# Binder designs against a Wolfebacteria ASCH domain-containing protein

The target was an ASCH domain-containing protein from Candidatus Wolfebacteria.

Target sequence: MATYILRFRRENKDFFDAIKDGTKSVETRAASPRYIYIKRGDTLVFSCGGEILKKTVSRKEKFSNLPALIQKYDFRNINPFVHSKREFFDMYDGFPMYKQKIKKFGILAFELAG

Starting minibinder: PDDDGDDPEDLADMVLNIILNILRRRLRRAKRSGDRRLLRRAKRLYRRLMRIMIRYMSRFPDDADDVEALLRFFDQLLDEIVNGDS

Computed backbone of the complex, before any changes:
């Protein structure tokens, strides 16, 4: 069992708070070398603005693209601040480097428990 | 979603996570050995390196609250390994 620290910038506290209250039950990352070794049973430690939150990875799954991801997972469990699949995809237009990494590596989904 | 993969600090986070898990394995090995001196050395190394790594990572932008919260968490994690709390 391993432990991984995943820091949120203060500007993204709403996502941190959503993990804390359970409305965001799935964390996602590009399947790059930084994240590919995280597996079921590992602990994720989130930090934001002086708060710490500990979750266990109950499931890990890799997808080739965003449509495949949200065919399996309800997009609202990944991003509870969007109201449609179109809005979910449109949000990624603001993160061009992340989109490139997803295209190159795929995307990981981590189900969170605890 | 908020993806840190575009953040230049992601490499530093990866190094921190590698070092953290190496040190956790050393702590567990030292605990299992029953050797008190080895365990004390492993605990000192863990605390020193975690403090250094957290402060290094917090250069961008410096947030004293995050540093202190992570250091407290790492002390709790150390106690869980040494005292069997999980």

All structures here were computer models, and their effects on binding were predicted rather than measured.

## N17K

Binder Asn17, in helix 1, lay against target Tyr4 and Ile5 and hydrogen-bonded to the Ile5 backbone. Engineered into the starting sequence, N17K was predicted to loosen binding sharply and was dropped. No reliable pose emerged. Lysine, longer and charged, probably could not reproduce the amide's fit to the target strand.

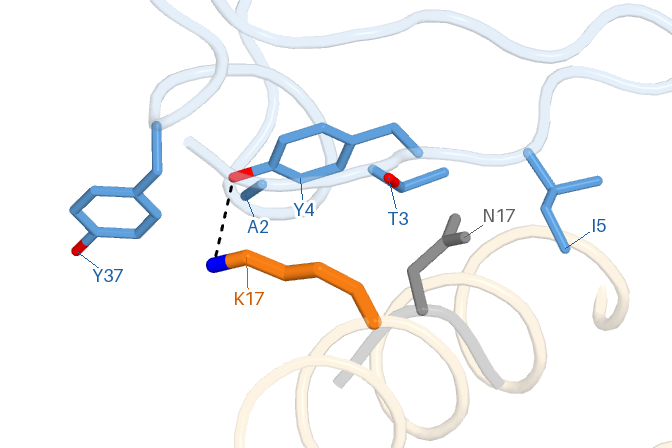
N17K near target Tyr4 and Ile5, with the old side chain gray, the new one orange and target residues blue. Only one of the repeated predictions is pictured each time, with dashes for its possible hydrogen bonds; the description keeps to bonds found in a majority of the models.

## D3I, D10W, M57Y and L70S

Binder Asp3, in the N-terminal loop, touched target Tyr98. Asp10, Met57 and Leu70, one in each binder helix, met target Arg34, Arg7 and Ile52, respectively. Set against the parent sequence, this design was far inferior in predicted binding and was discarded. It had no dependable pose, and the effects of the four swaps could not be separated.

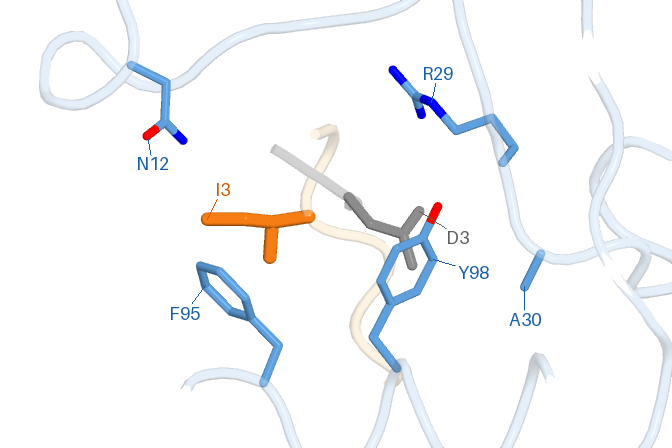
D3I near target Arg29, Phe95 and Tyr98.

## D66Q

Binder Asp66, in helix 3, hydrogen-bonded to the backbone of target Gly49 and Gly50. Predicted binding improved after D66Q, and this design became the parent sequence. Gln66 rested against target Gly49 and formed a backbone-to-backbone hydrogen bond with it. Binder Asp4, Ser58 and Phe60 gained contacts with target Tyr35, Arg7 and Arg9, respectively, while binder Met57 drew away from Arg7. A neutral amide may have suited the glycine loop better than a charge.

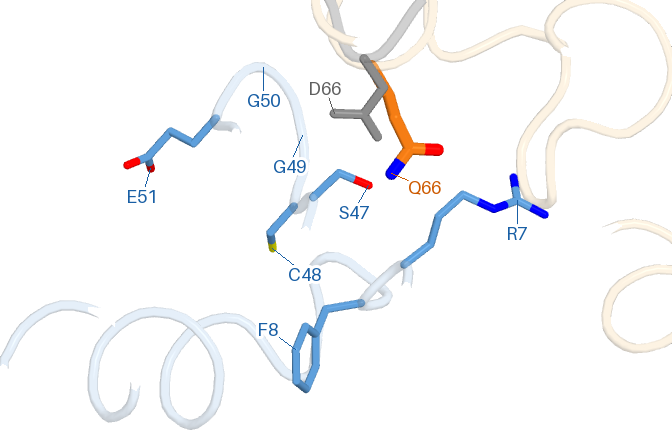
D66Q beside target Ser47, Gly49 and Gly50.

## R24P

Binder Arg24, in helix 1, hydrogen-bonded to target Thr3. With R24P, the binder's predicted hold loosened greatly, and the swap was rejected. The model could not settle on a pose. Proline removed the hydrogen-bonding side chain and probably disrupted the helix too.

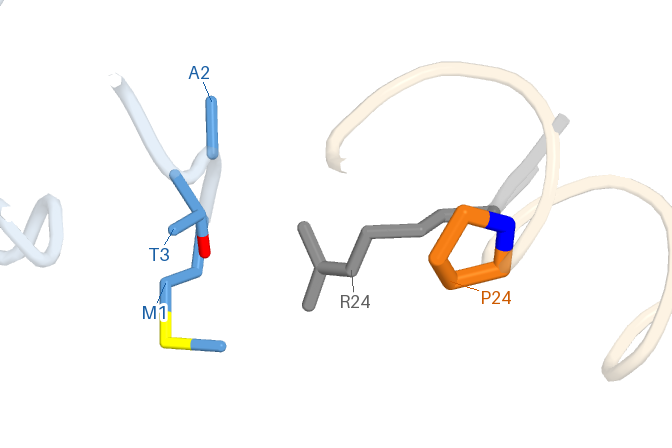
R24P near target Met1, Ala2 and Thr3.

## D4S, E9K, M14F and L70Q

Binder Asp4 hydrogen-bonded to target Ser32, paired with Arg34 and touched Tyr35. In binder helix 1, Glu9 grazed target Arg7 and Met14 leaned on Arg34, while binder Leu70 met target Ser47 and Ile52. Introduced together, these swaps greatly weakened predicted binding and were abandoned. No trustworthy pose remained. Losing two acids near target arginines may have contributed, as may a polar residue at position 70.

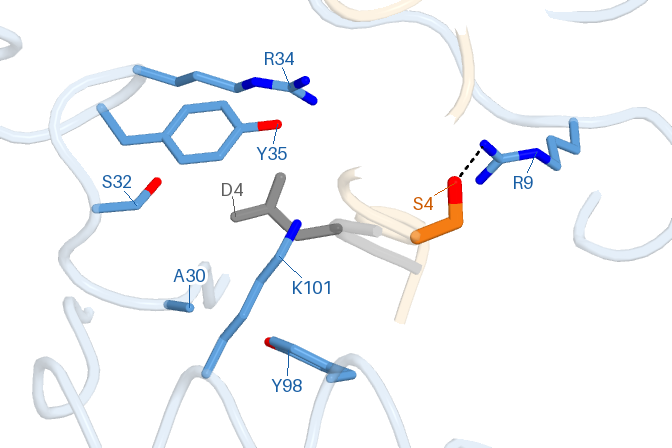
D4S near target Ser32, Arg34 and Tyr35.

## D3K, F60Q, D65E and E80V

Binder Asp3 brushed target Arg9, Phe95 and Tyr98, and binder Phe60, in helix 2, lay against Arg9. In binder helix 3, Asp65 formed a salt bridge with target Arg10 and Glu80 skimmed Lys54. Compared with the parent sequence, the design was inferior in modelled binding and was not kept.

Binder Lys3 contacted target Phe8 but placed a positive charge near Arg29. Binder Gln60 scarcely reached Arg9, Val80 had no stable partner, and Glu65 kept its salt bridge, although binder Asp63 lost its own with Arg10. Repulsion and poorer packing plausibly outweighed the contacts gained elsewhere.

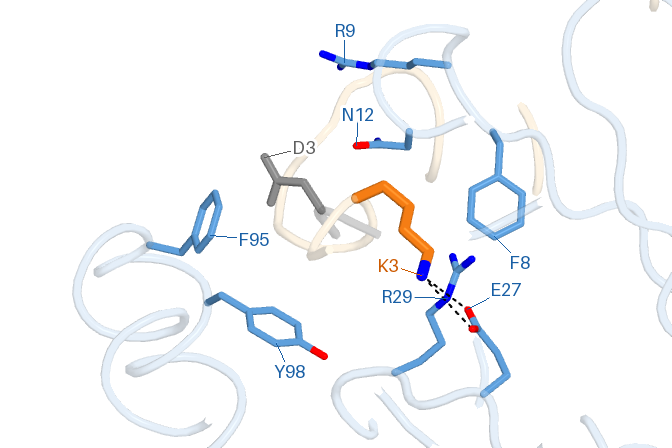
D3K near target Phe8, Arg9 and Arg29.

## R59K, F60W and F73N

Binder Arg59, in helix 2, hydrogen-bonded to the target Arg7 backbone, close to the like charges of Arg7 and Arg9. Binder Phe60 touched Arg9, and Phe73, in helix 3, covered target Val45, Ile52 and Lys54. Predicted binding deteriorated severely after these swaps, so none was retained. The pose was uncertain. Asparagine would cover that largely hydrophobic patch poorly, though F73N was never tested alone.

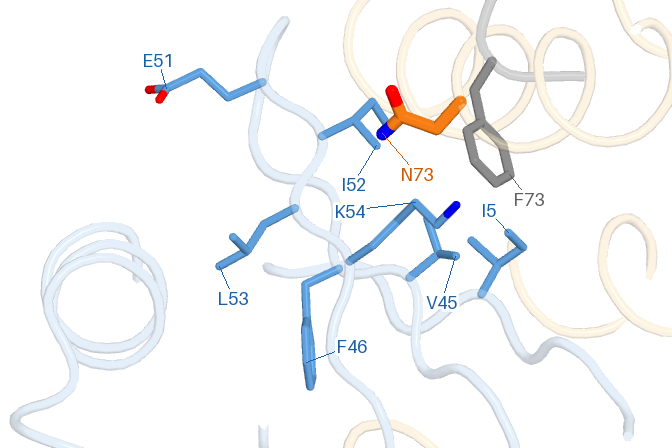
F73N near target Val45, Ile52 and Lys54, with the variant laid onto the earlier design's pose.

## D13R, L16I and F73Y

In binder helix 1, Asp13 formed salt bridges with target Arg7 and Arg34, and Leu16 touched Ile5. Binder Phe73 sat on target Val45, Ile52 and Lys54. With these swaps, the modelled hold became far looser, and the parent sequence stayed. No credible pose was found. Reversing a charge beside two target arginines was a likely cause, but the other swaps could have shared in it.

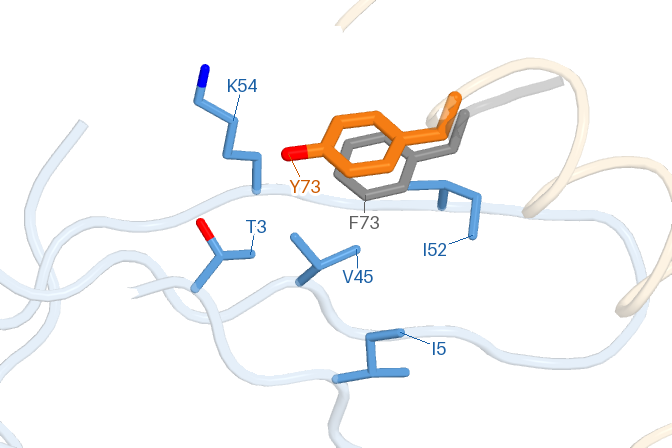
F73Y near target Ile5, Val45 and Ile52.

## D3Q

Binder Asp3 made only glancing contact with target Arg9, Phe95 and Tyr98. D3Q was predicted to preserve binding and was not adopted. Gln3 touched target Phe8 and hydrogen-bonded to Asn12 and the Arg9 backbone. The added contacts brought no net benefit, perhaps because they only offset a charge lost near basic residues.

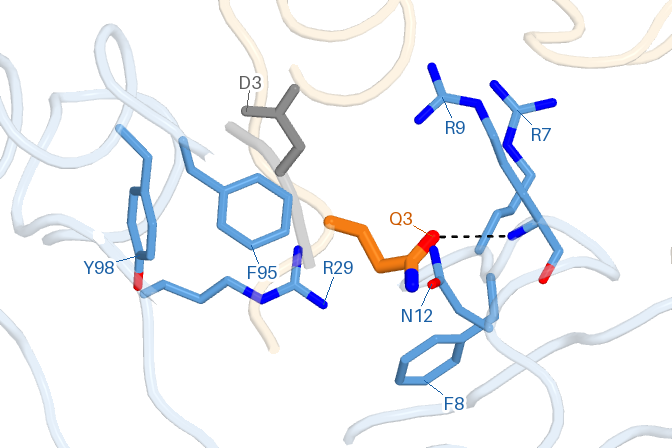
D3Q near target Phe8, Arg9 and Asn12.

## M57F

Binder Met57, in helix 2, only just reached target Arg7. The M57F design was practically indistinguishable from the parent sequence in predicted binding, and methionine stayed. Phe57 was equally peripheral, which probably explained the tolerance, although binder Asp4 lost contact with target Tyr35.

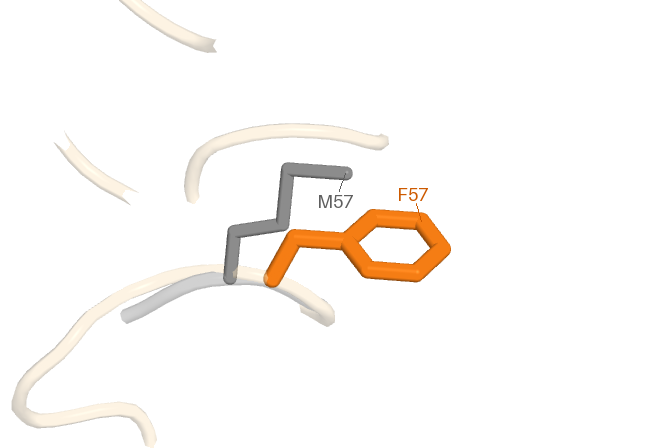
M57F, with no target residue close enough to be drawn.

## D2E, N21Q and F60P

Binder Asp2, in the N-terminal loop, formed a salt bridge with target Arg29. Binder Asn21, in helix 1, touched target Ala2 and hydrogen-bonded to the Thr3 backbone, while binder Phe60 met Arg9. Computed binding deteriorated greatly, and the swaps were discarded. No convincing pose resulted. Proline may have distorted helix 2, or the longer amide may have fitted the target strand poorly.

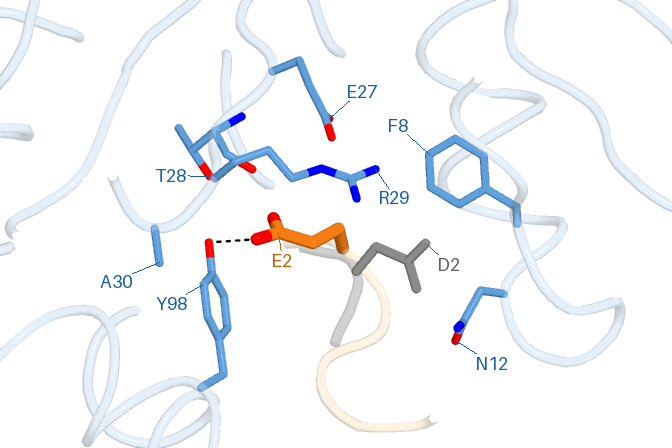
D2E near target Phe8, Glu27 and Arg29.

## R28Q

Binder Arg28, in helix 1, grazed target Met1. With R28Q, the predicted hold tightened, and the swap entered the parent sequence. Gln28 had no lasting target contact. Binder Gln66 gained a hydrogen bond to the target Ser47 backbone, Arg24 traded its hydrogen bond with target Thr3 for packing, and Asp4 left target Tyr35. These shifts did not clearly explain the gain, though less positive charge may have helped.

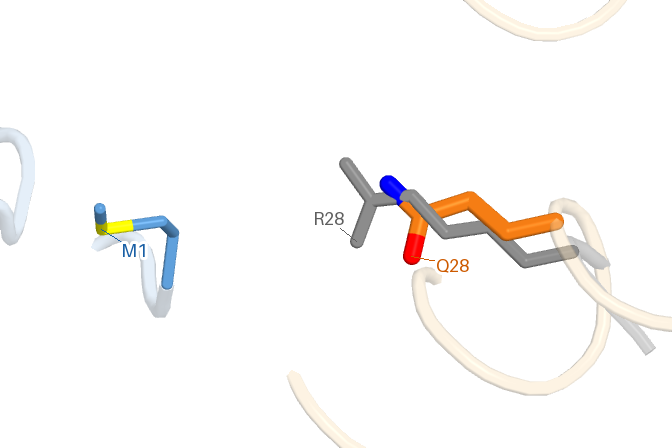
R28Q near target Met1.

## N21Q

Binder Asn21 still touched target Ala2 and hydrogen-bonded to the Thr3 backbone. Engineered alone into the parent sequence, N21Q loosened predicted binding and was rejected. Gln21 kept both interactions, but binder Phe73 lost contact with target Ile5. The extra methylene may have shifted how the helices sat on the strand.

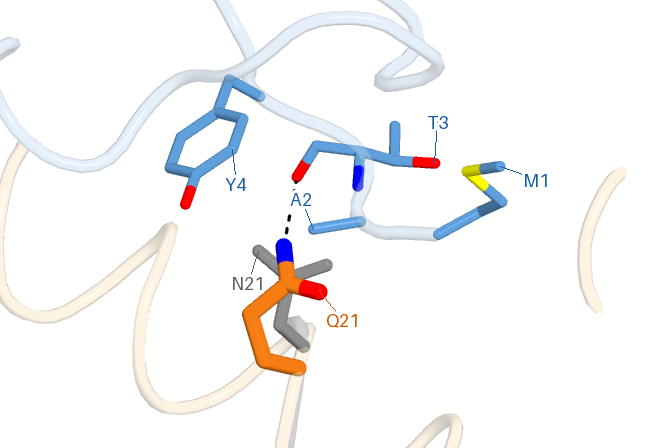
N21Q beside target Ala2 and Thr3.

## D4H, D13E, M14H and L70I

Binder Asp4 brushed target Met97, and binder Asp13 paired with target Arg7. Binder Met14 and Leu70 rested on target Arg34 and on Ser47 and Ile52, respectively. Against the parent sequence, this design was superior in predicted binding, and all four swaps were carried forward.

Binder Glu13 kept the salt bridge, added a hydrogen bond to the Arg7 backbone and lay along target Ile5, Leu6 and Arg7. Binder Ile70 met Ile5, Arg7 and Ser47. Binder His4 reached target Tyr98, His14 stayed on Arg34, and Phe73 gained target Thr3. Fuller coverage of the strand was a plausible reason, though no swap was isolated.

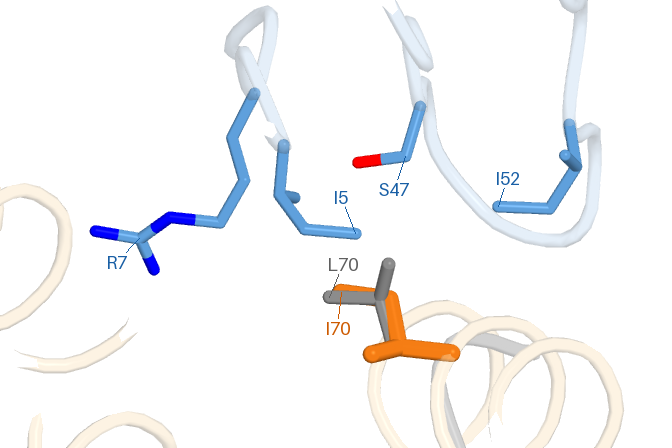
L70I near target Ile5, Arg7, Ser47 and Ile52.

## P61I and D65A

Binder Pro61, in the loop after helix 2, had no consistent target contact, while binder Asp65 paired with target Arg10. Predicted binding improved after these swaps, and both were kept. Ile61 settled against target Arg7, and Ala65 only skimmed Arg10 and the glycine loop. Binder Asp10 gained a salt bridge with Arg7, while Glu13 lost target Ile5. Closer enclosure of Arg7 may have outweighed the lost salt bridge.

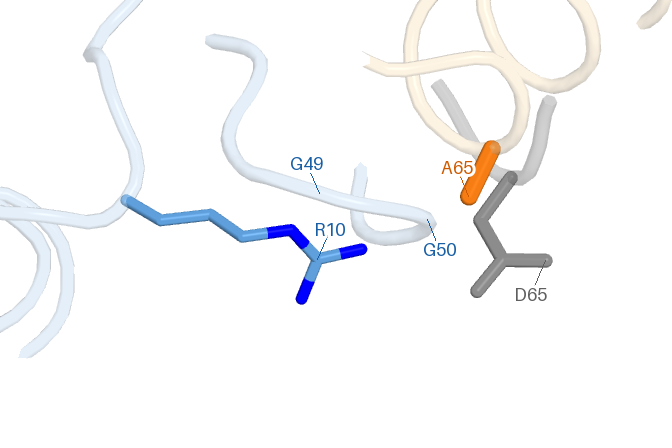
D65A near target Arg10, Gly49 and Gly50.

## P1G

Binder Pro1 lay against target Phe15 and Met91. With P1G, the predicted hold was essentially unchanged, and proline stayed. Gly1 made no steady contact, suggesting that packing at this chain end contributed little.

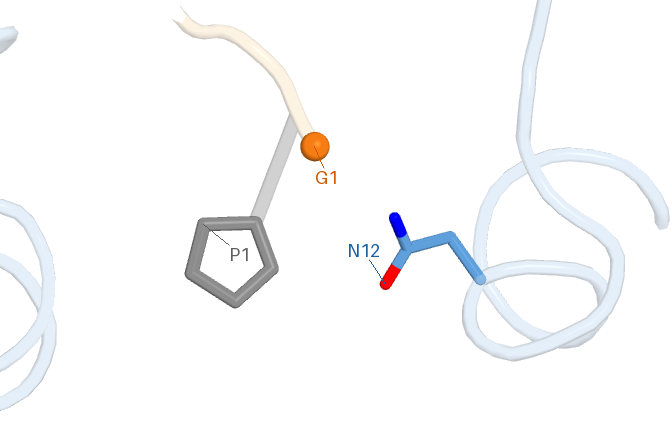
P1G near target Asn12, with the old binder laid onto the new pose.

## D2P, F74L and D79E

Binder Asp2 touched target Phe8 near the like charge of Glu27. In binder helix 3, Phe74 met target Ile5 and Asp79 had no stable partner. Introduced into the parent sequence, these swaps tightened predicted binding and were retained. Pro2 contacted target Phe8 and Asn12, Leu74 only brushed Ile5, and Glu79 remained unengaged. Binder Glu13 and Leu16 closed onto Ile5, and Ile70 onto target Ser47. Relief of repulsion or repacking around Ile5 could have accounted for the gain.

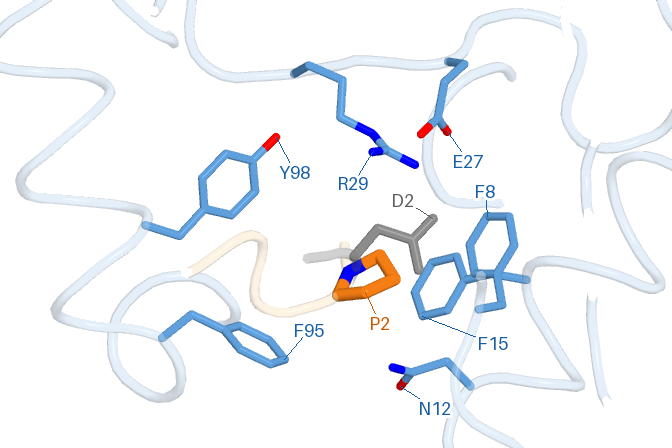
D2P near target Phe8, Asn12 and Glu27.

## The resulting binder and its interface

The best design overall carried D2P, D4H, D13E, M14H, R28Q, P61I, D65A, D66Q, L70I, F74L and D79E. It was predicted to bind far better than the start, with a confidently modelled interface.

Final sequence: PPDHGDDPEDLAEHVLNIILNILRRRLQRAKRSGDRRLLRRAKRLYRRLMRIMIRYMSRFIDDAAQVEAILRFLDQLLEEIVNGDS

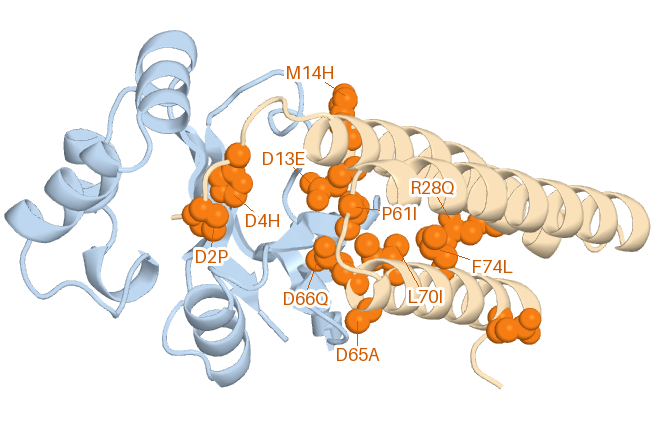
The whole final complex, with the target pale blue, the binder pale orange and side chains that differ from the start as orange spheres.

The predictions favored short amides at binder positions 17 and 21, hydrogen-bonding to the backbone of target Ile5 and Thr3, and a neutral glutamine at 66 beside target Ser47 and Gly49. In the best model, hydrophobic side chains at binder positions 16, 20, 70 and 73 surrounded target Ile5, with Phe73 also covering target Val45 and Ile52.

The target's arginines were met mainly by acids: binder Glu9, Asp10 and Glu13 at Arg7, Asp7 at Arg9, Asp63 at Arg10, and Asp6 at Arg34. Binder Ile61 added nonpolar contact with Arg7. Binder positions 1, 3 and 57 tolerated the single swaps tried, and the salt bridge from 65 appeared dispensable.

The predictions argued against lysine at binder position 17, glutamine at 21 and proline at 24. Less certainly, since these swaps came in groups, they disfavored positive charges facing the target's arginines, polar residues at 70 or 73, and replacing binder Phe60.